The target is a bacterial four-helix bundle protein. Its binding site is a largely helical surface where aromatic and aliphatic side chains lie among polar and charged ones.

Target sequence: MSDFKKLDVWKKAYNLSLEVYKTTKNFPSDETFGLTSQIRRASVSISTNIAEGNGRIYSKEYIKFLSIARGSTMEVENLLMLSRDLGYINDETFIKLDKECRNIINMLYKLIKSVKKGNQNNNYIKEENFLIE

Starting design, a 66-residue minibinder: MTEAERILHRFPKFAKWPLEHARSSERRDEPSVQAIADRLESLLENGGTEAELDAAFAWFVDVMLN

Co-folded model of the target and the binder:
């Protein structure tokens, strides 16, 4: 199995969470337990679910976690749109982060399709990839 | 328990990646980087509330990206 958590989609998800935390640092204090908390939690969920799925032996479980990660990325995109419309981030910041969300969404879609095309019989052949950690 | 709630209960595991980031950095010997790494390690080993983990990660971002 490829080591996705150490490569592109996981790294981009992790970096997105760093950018979300940096961006939301100056959100109004009224949002601390509202929008700020919601978008931060969604962003952390992306990389967390990619890592969780990568640790699973069975492809069907891997696909489930990747799908959750993709959904969390869409949630971040939605909350970024709300943040812009409420005036908390400017258009330049929104465009930058939205582009990263779309990139991750695409990468997860392609990864899910790739795992589905892979044979289910390879689940037990892939267990060697767990020993590197 | 919902899937979202399951994800929230796994939030402490997230701390291991900022910790690894801090410990492997070329800046790893800076006192501020060591302090964040020590805090993340403590939260990972001893547990912490979601608020404590959020604050620690926000602090990590401030130090490592500024």
């Amino acid at each position: 199995m490829s080591d996705f958590k150490k490569l592109d989609v996981w790294k981009k998800a992790y970096n997105l969470s760093l950018e979300v935390y940096k961006t939301t640092k100056n959100f109004p204090s009224d949002e601390t337990f509202g929008l700020t908390s919601q978008i931060r939690r969604a962003s952390v969920s992306i990389s967390t679910n990619i890592a969780e799925g990568n640790g699973r032996i069975y492809s069907k479980e891997y696909i489930k976690f990747l799908s959750i990660a993709r959904g969390s990325t869409m949630e971040v995109e939605n909350l970024l749109m709300l943040s812009r419309d409420l005036g908390y981030i400017n258009d330049e910041t929104f465009i930058k982060l939205d582009k990263e969300c779309r990139n991750i969404i695409n990468m997860l879609y392609k990864l899910i399709k790739s795992v589905k095309k892979g044979n289910q019989n390879n689940n037990y052949i892939k267990e060697e990839n767990f020993l590197i950690e | 328990m919902t899937e979202a709630e399951r994800i929230l209960h796994r939030f402490p595991k997230f701390a291991k990646w900022p910790l690894e980031h801090a410990r492997s950095s070329e800046r790893r010997d800076e006192p501020s980087v060591q302090a964040i790494a020590d805090r993340l390690e403590s939260l990972l080993e001893n547990g912490g509330t979601e608020a404590e983990l959020d604050a620690a990660f926000a602090w990590f971002v401030d130090v490592m990206l500024n």

The binder meets the site through its first and third helices. All structures and binding effects here are computed rather than measured, and may be mistaken.

## Variant 1

With proline 18 changed to leucine, the binder's predicted hold on the target loosens. In the starting design this first-helix proline rests against target Tyr14. The variant cannot be placed reliably on the target, so no contacts explain the loss, and the proline stays.

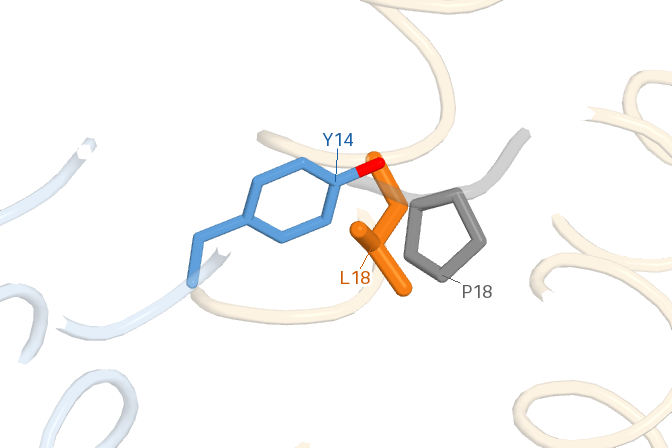
Proline 18 to leucine beside target Tyr14, with the old side chain gray, the new one orange and target residues blue. Here and below, any dashes link polar atoms that lie close in one sampled model; the text goes by what most predictions agree on, which may be fewer bonds.

## Variant 2

Changing arginine 10 to glutamate and glycine 47 to aspartate leaves the design a stronger predicted binder. Neither original residue makes steady contact. The new first-helix glutamate grazes target Thr48, while the aspartate, in a loop, forms no lasting contact. These contacts explain little, and neither change can be credited alone. Both are carried forward.

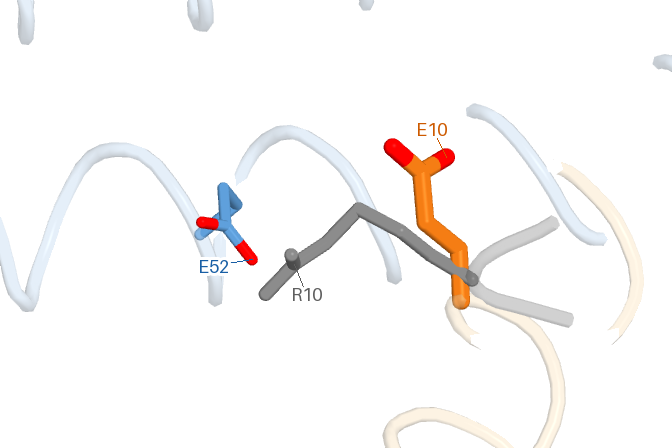
Arginine 10 to glutamate, with target Glu52.

## Variant 3

Proline 18 to glutamine is predicted to bind far more tightly than the best design so far. The proline now only brushes target Tyr14, whereas glutamine lies against it, perhaps helped by its longer reach. Binder His9 gains a hydrogen bond to target Glu52, although binder Phe57 and Ala58 lose some packing. The glutamine is kept.

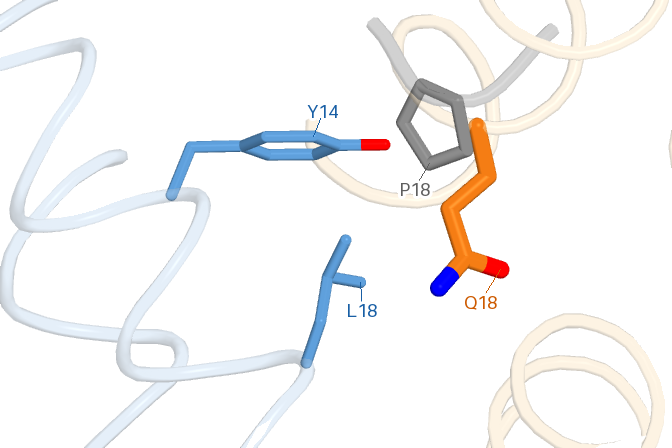
Proline 18 to glutamine, with target Tyr14 and Leu18.

## Variant 4

Predicted engagement intensifies greatly when glutamine 18 is changed to leucine. Both contact target Tyr14, but a nonpolar side chain may suit the ring better. Binder Arg6 gains packing against target Phe65 and Ile68, while binder Ile7 loses target Arg41 and the His9 hydrogen bond disappears.

Leucine is carried forward. It fared worse in variant 1, so its benefit appears to depend on one or both of the changes at binder positions 10 and 47.

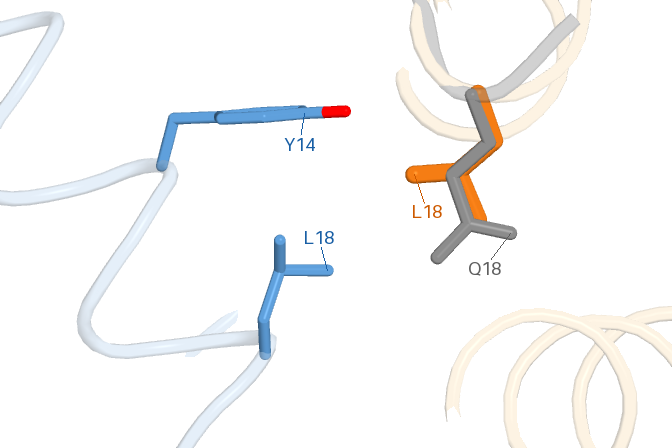
Glutamine 18 to leucine, with target Tyr14 and Leu18.

## Variant 5

With glutamate 10 changed to alanine, the modelled hold loosens. In the best design so far, the glutamate hydrogen-bonds to target Ser45 and Asn49 and lies against Ser45 and Thr48. Alanine keeps only the Thr48 contact, suggesting that this polar patch rewards a hydrogen-bond acceptor. Glutamate stays.

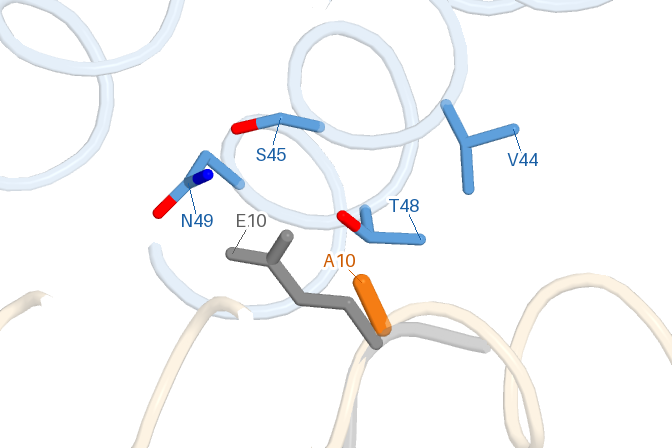
Glutamate 10 to alanine, with target Val44, Ser45, Thr48 and Asn49.

## Variant 6

Changing phenylalanine 14 to methionine and glutamate 20 to serine, both in the first helix, leaves a much weaker predicted binder. Methionine retains the ring's contacts with target Tyr14 and Val44 but misses Ser17. Serine gives up the salt bridge to target Lys5, and binder Arg6 leaves target Phe65 and Ile68. Either change could be responsible, and neither is kept.

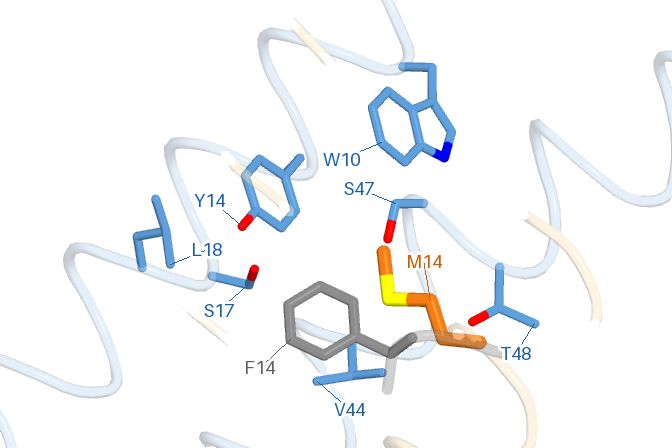
Phenylalanine 14 to methionine, with target residues including Tyr14, Ser17 and Val44.

## Variant 7

Tryptophan 17 to arginine probably binds far more loosely than the best design so far. This first-helix tryptophan spans target Phe4, Trp10, Tyr14, Ser47, Thr48 and Ala51, of which arginine reaches only Phe4 and Trp10. A narrow, charged side chain seems a poor substitute for a broad ring on this partly aromatic surface. Tryptophan stays.

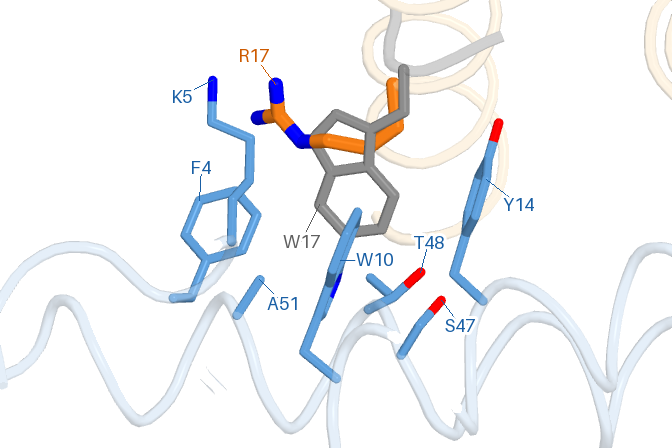
Tryptophan 17 to arginine, with target residues including Phe4, Trp10, Tyr14 and Ala51.

## Variant 8

Computed engagement wanes sharply when phenylalanine 60 is changed to valine. The third-helix phenylalanine sits against target Leu18, and the variant has no dependable binding position. Valine may be too short to fill the space, or may support the helix less well. The change is dropped.

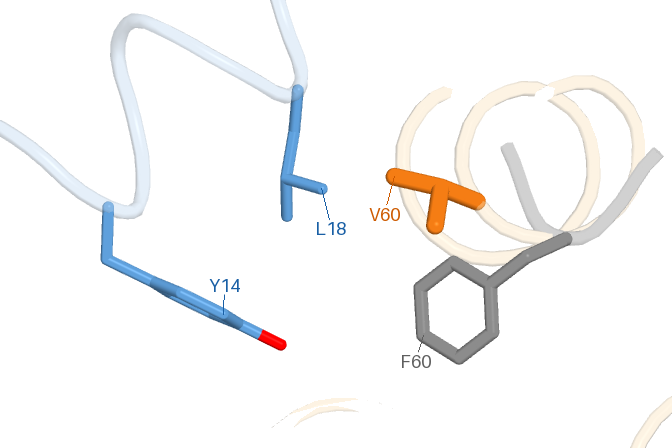
Phenylalanine 60 to valine, laid onto the earlier design's pose, with target Tyr14 and Leu18.

## Variant 9

With aspartate 62 changed to glutamine, the hold is expected to loosen. The third-helix aspartate lies against target Lys25 and forms a salt bridge with it, whereas neutral glutamine only skims the lysine. The negative charge probably matters here, and aspartate stays.

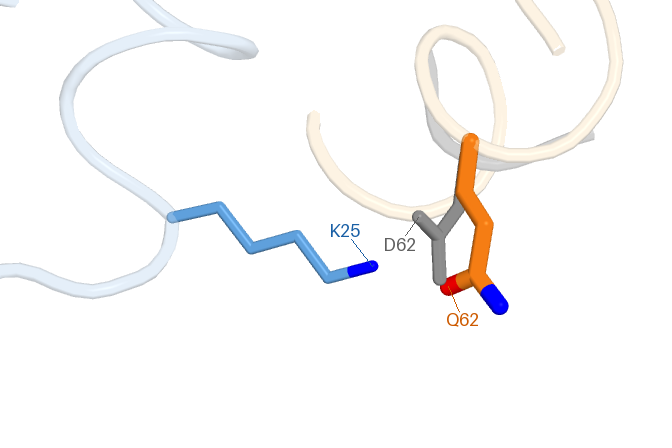
Aspartate 62 to glutamine, with target Lys25.

## Variant 10

Changing glutamate 50 to glutamine leaves a predicted binder of about equal strength. The third-helix glutamate forms a salt bridge with target Arg41, while glutamine finds no steady partner. This bridge apparently adds little, possibly because water competes for both charges. The change is not adopted.

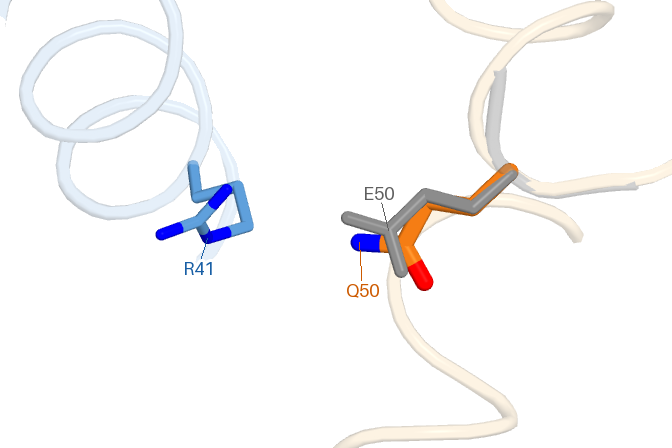
Glutamate 50 to glutamine, with target Arg41.

## Variant 11

Phenylalanine 11 to leucine is predicted to bind more loosely than the best design so far. The first-helix ring lies against target Arg41 and Val44, but leucine makes only glancing contact with Val44. Binder Ile7 picks up target Arg41, while binder Arg6 loses target Phe65 and Ile68. Nonpolar character alone seems insufficient without the ring's reach, and phenylalanine stays.

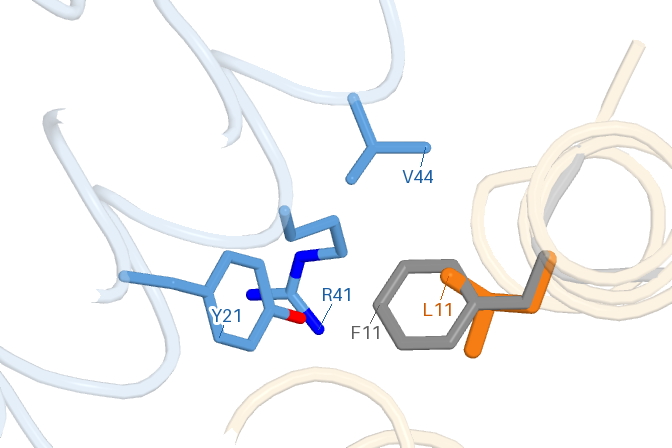
Phenylalanine 11 to leucine, with target Tyr21, Arg41 and Val44.

## Variant 12

Modelled engagement falls steeply when phenylalanine 14 is changed to arginine. The ring nestles among target Tyr14, Ser17 and Val44, and without it the binder's placement becomes uncertain. Burying a charge in this largely nonpolar space is a plausible cause. Phenylalanine stays.

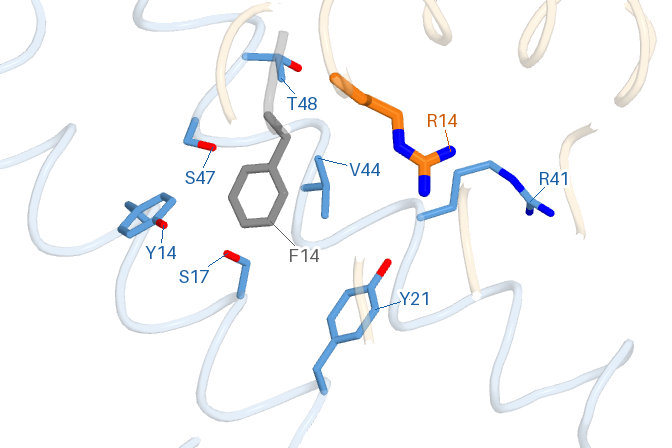
Phenylalanine 14 to arginine, with target residues including Tyr14, Ser17 and Val44.

## Variant 13

With arginine 6 changed to glutamine, the predicted hold slackens. This first-helix arginine hydrogen-bonds to target Asn49 and lies along Phe65 and Ile68. Glutamine touches target Glu52 and Phe65 but loses the hydrogen bond and Ile68. Arginine's length may let it serve polar and nonpolar partners together, and it is retained.

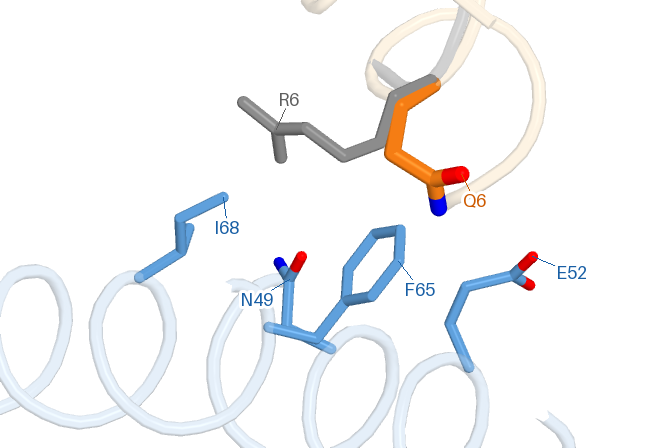
Arginine 6 to glutamine, with target Asn49, Glu52, Phe65 and Ile68.

## Variant 14

Changing lysine 13 to proline leaves a far weaker predicted binder. The lysine rests on target Thr48 and forms a salt bridge with Glu52, while the variant yields no trustworthy model of the complex. Proline removes the charge and, lacking a backbone amide hydrogen, may also distort the first helix. It is discarded.

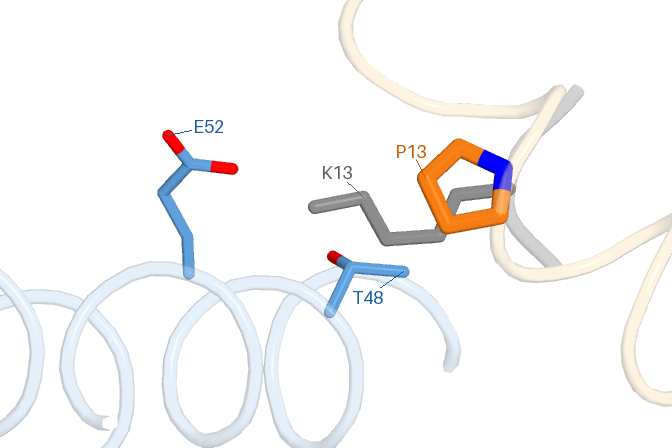
Lysine 13 to proline, laid onto the earlier design's pose, with target Thr48 and Glu52.

## Variant 15

Alanine 58 to serine is probably indistinguishable in binding from the best design so far. The third-helix alanine sits against target Tyr21, and serine lightly touches target Tyr21, Lys25 and Arg40. Either small side chain seems to fit, with no evident gain from the hydroxyl. Alanine stays.

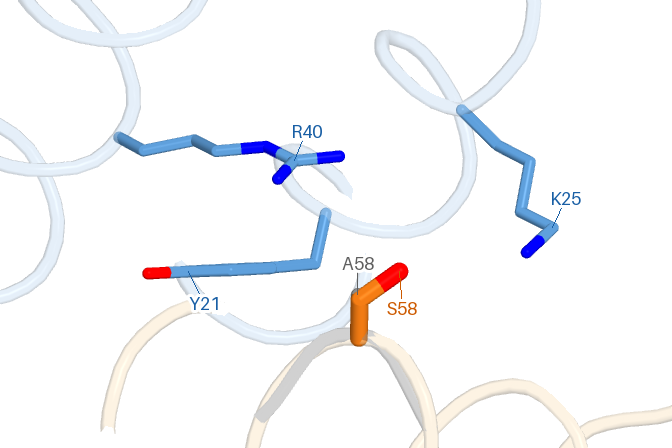
Alanine 58 to serine, with target Tyr21, Lys25 and Arg40.

## Variant 16

Predicted engagement wanes when lysine 13 is changed to tyrosine. Tyrosine keeps the contact with target Thr48 and adds Ala51, but forfeits the salt bridge to Glu52. The extra packing apparently does not repay the lost charge pair, so lysine stays.

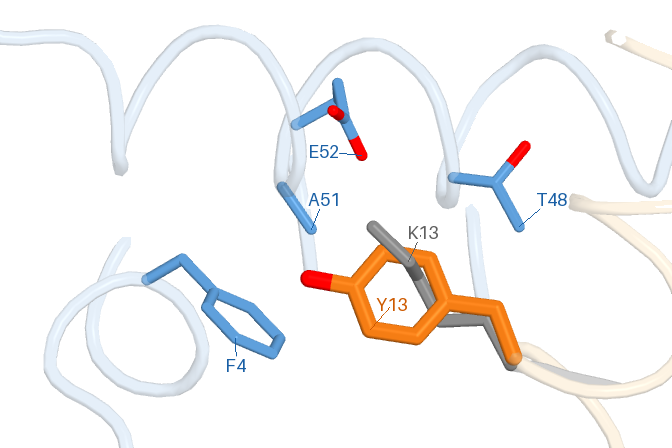
Lysine 13 to tyrosine, with target Phe4, Thr48, Ala51 and Glu52.

## Final design

The best design overall is variant 4, which combines arginine 10 to glutamate, glycine 47 to aspartate and proline 18 to leucine. It is predicted to bind far better than the starting design, with a confidently modelled interface.

Final sequence: MTEAERILHEFPKFAKWLLEHARSSERRDEPSVQAIADRLESLLENDGTEAELDAAFAWFVDVMLN

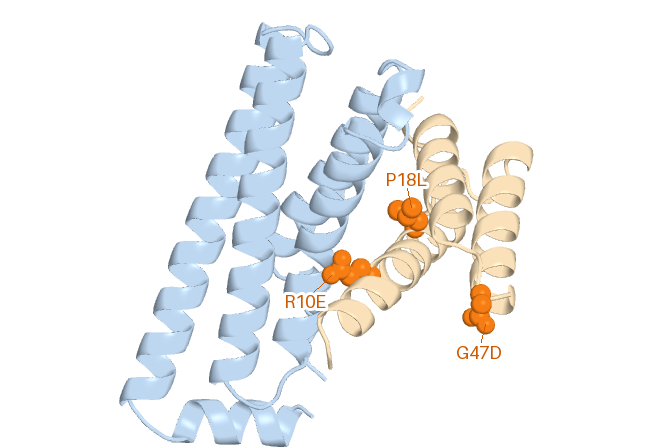
The final complex, with the target pale blue, the binder pale orange and side chains that differ from the start as orange spheres.

## What the target wants from a binder

The predictions favor large aromatic side chains at the heart of the interface: binder Phe11 and Phe14 around target Val44, binder Trp17 across the surface from target Trp10 to Ala51, and binder Phe60 against target Leu18. Binder position 18 does best with leucine against target Tyr14, though only in designs that also carry Glu10 and Asp47.

Around these, the models prefer well-matched polar groups. Binder Arg6 and Glu10 hydrogen-bond to target Asn49, and Glu10 also reaches target Ser45. Binder Lys13 pairs with target Glu52, and binder Asp62 with target Lys25. The charge at binder position 50 appears dispensable, and position 58 accepts alanine or serine.

The predictions argue against shrinking the aromatic residues, placing arginine at binder position 14 or 17, putting proline at 13, or removing the charges at 6, 10, 13 and 62.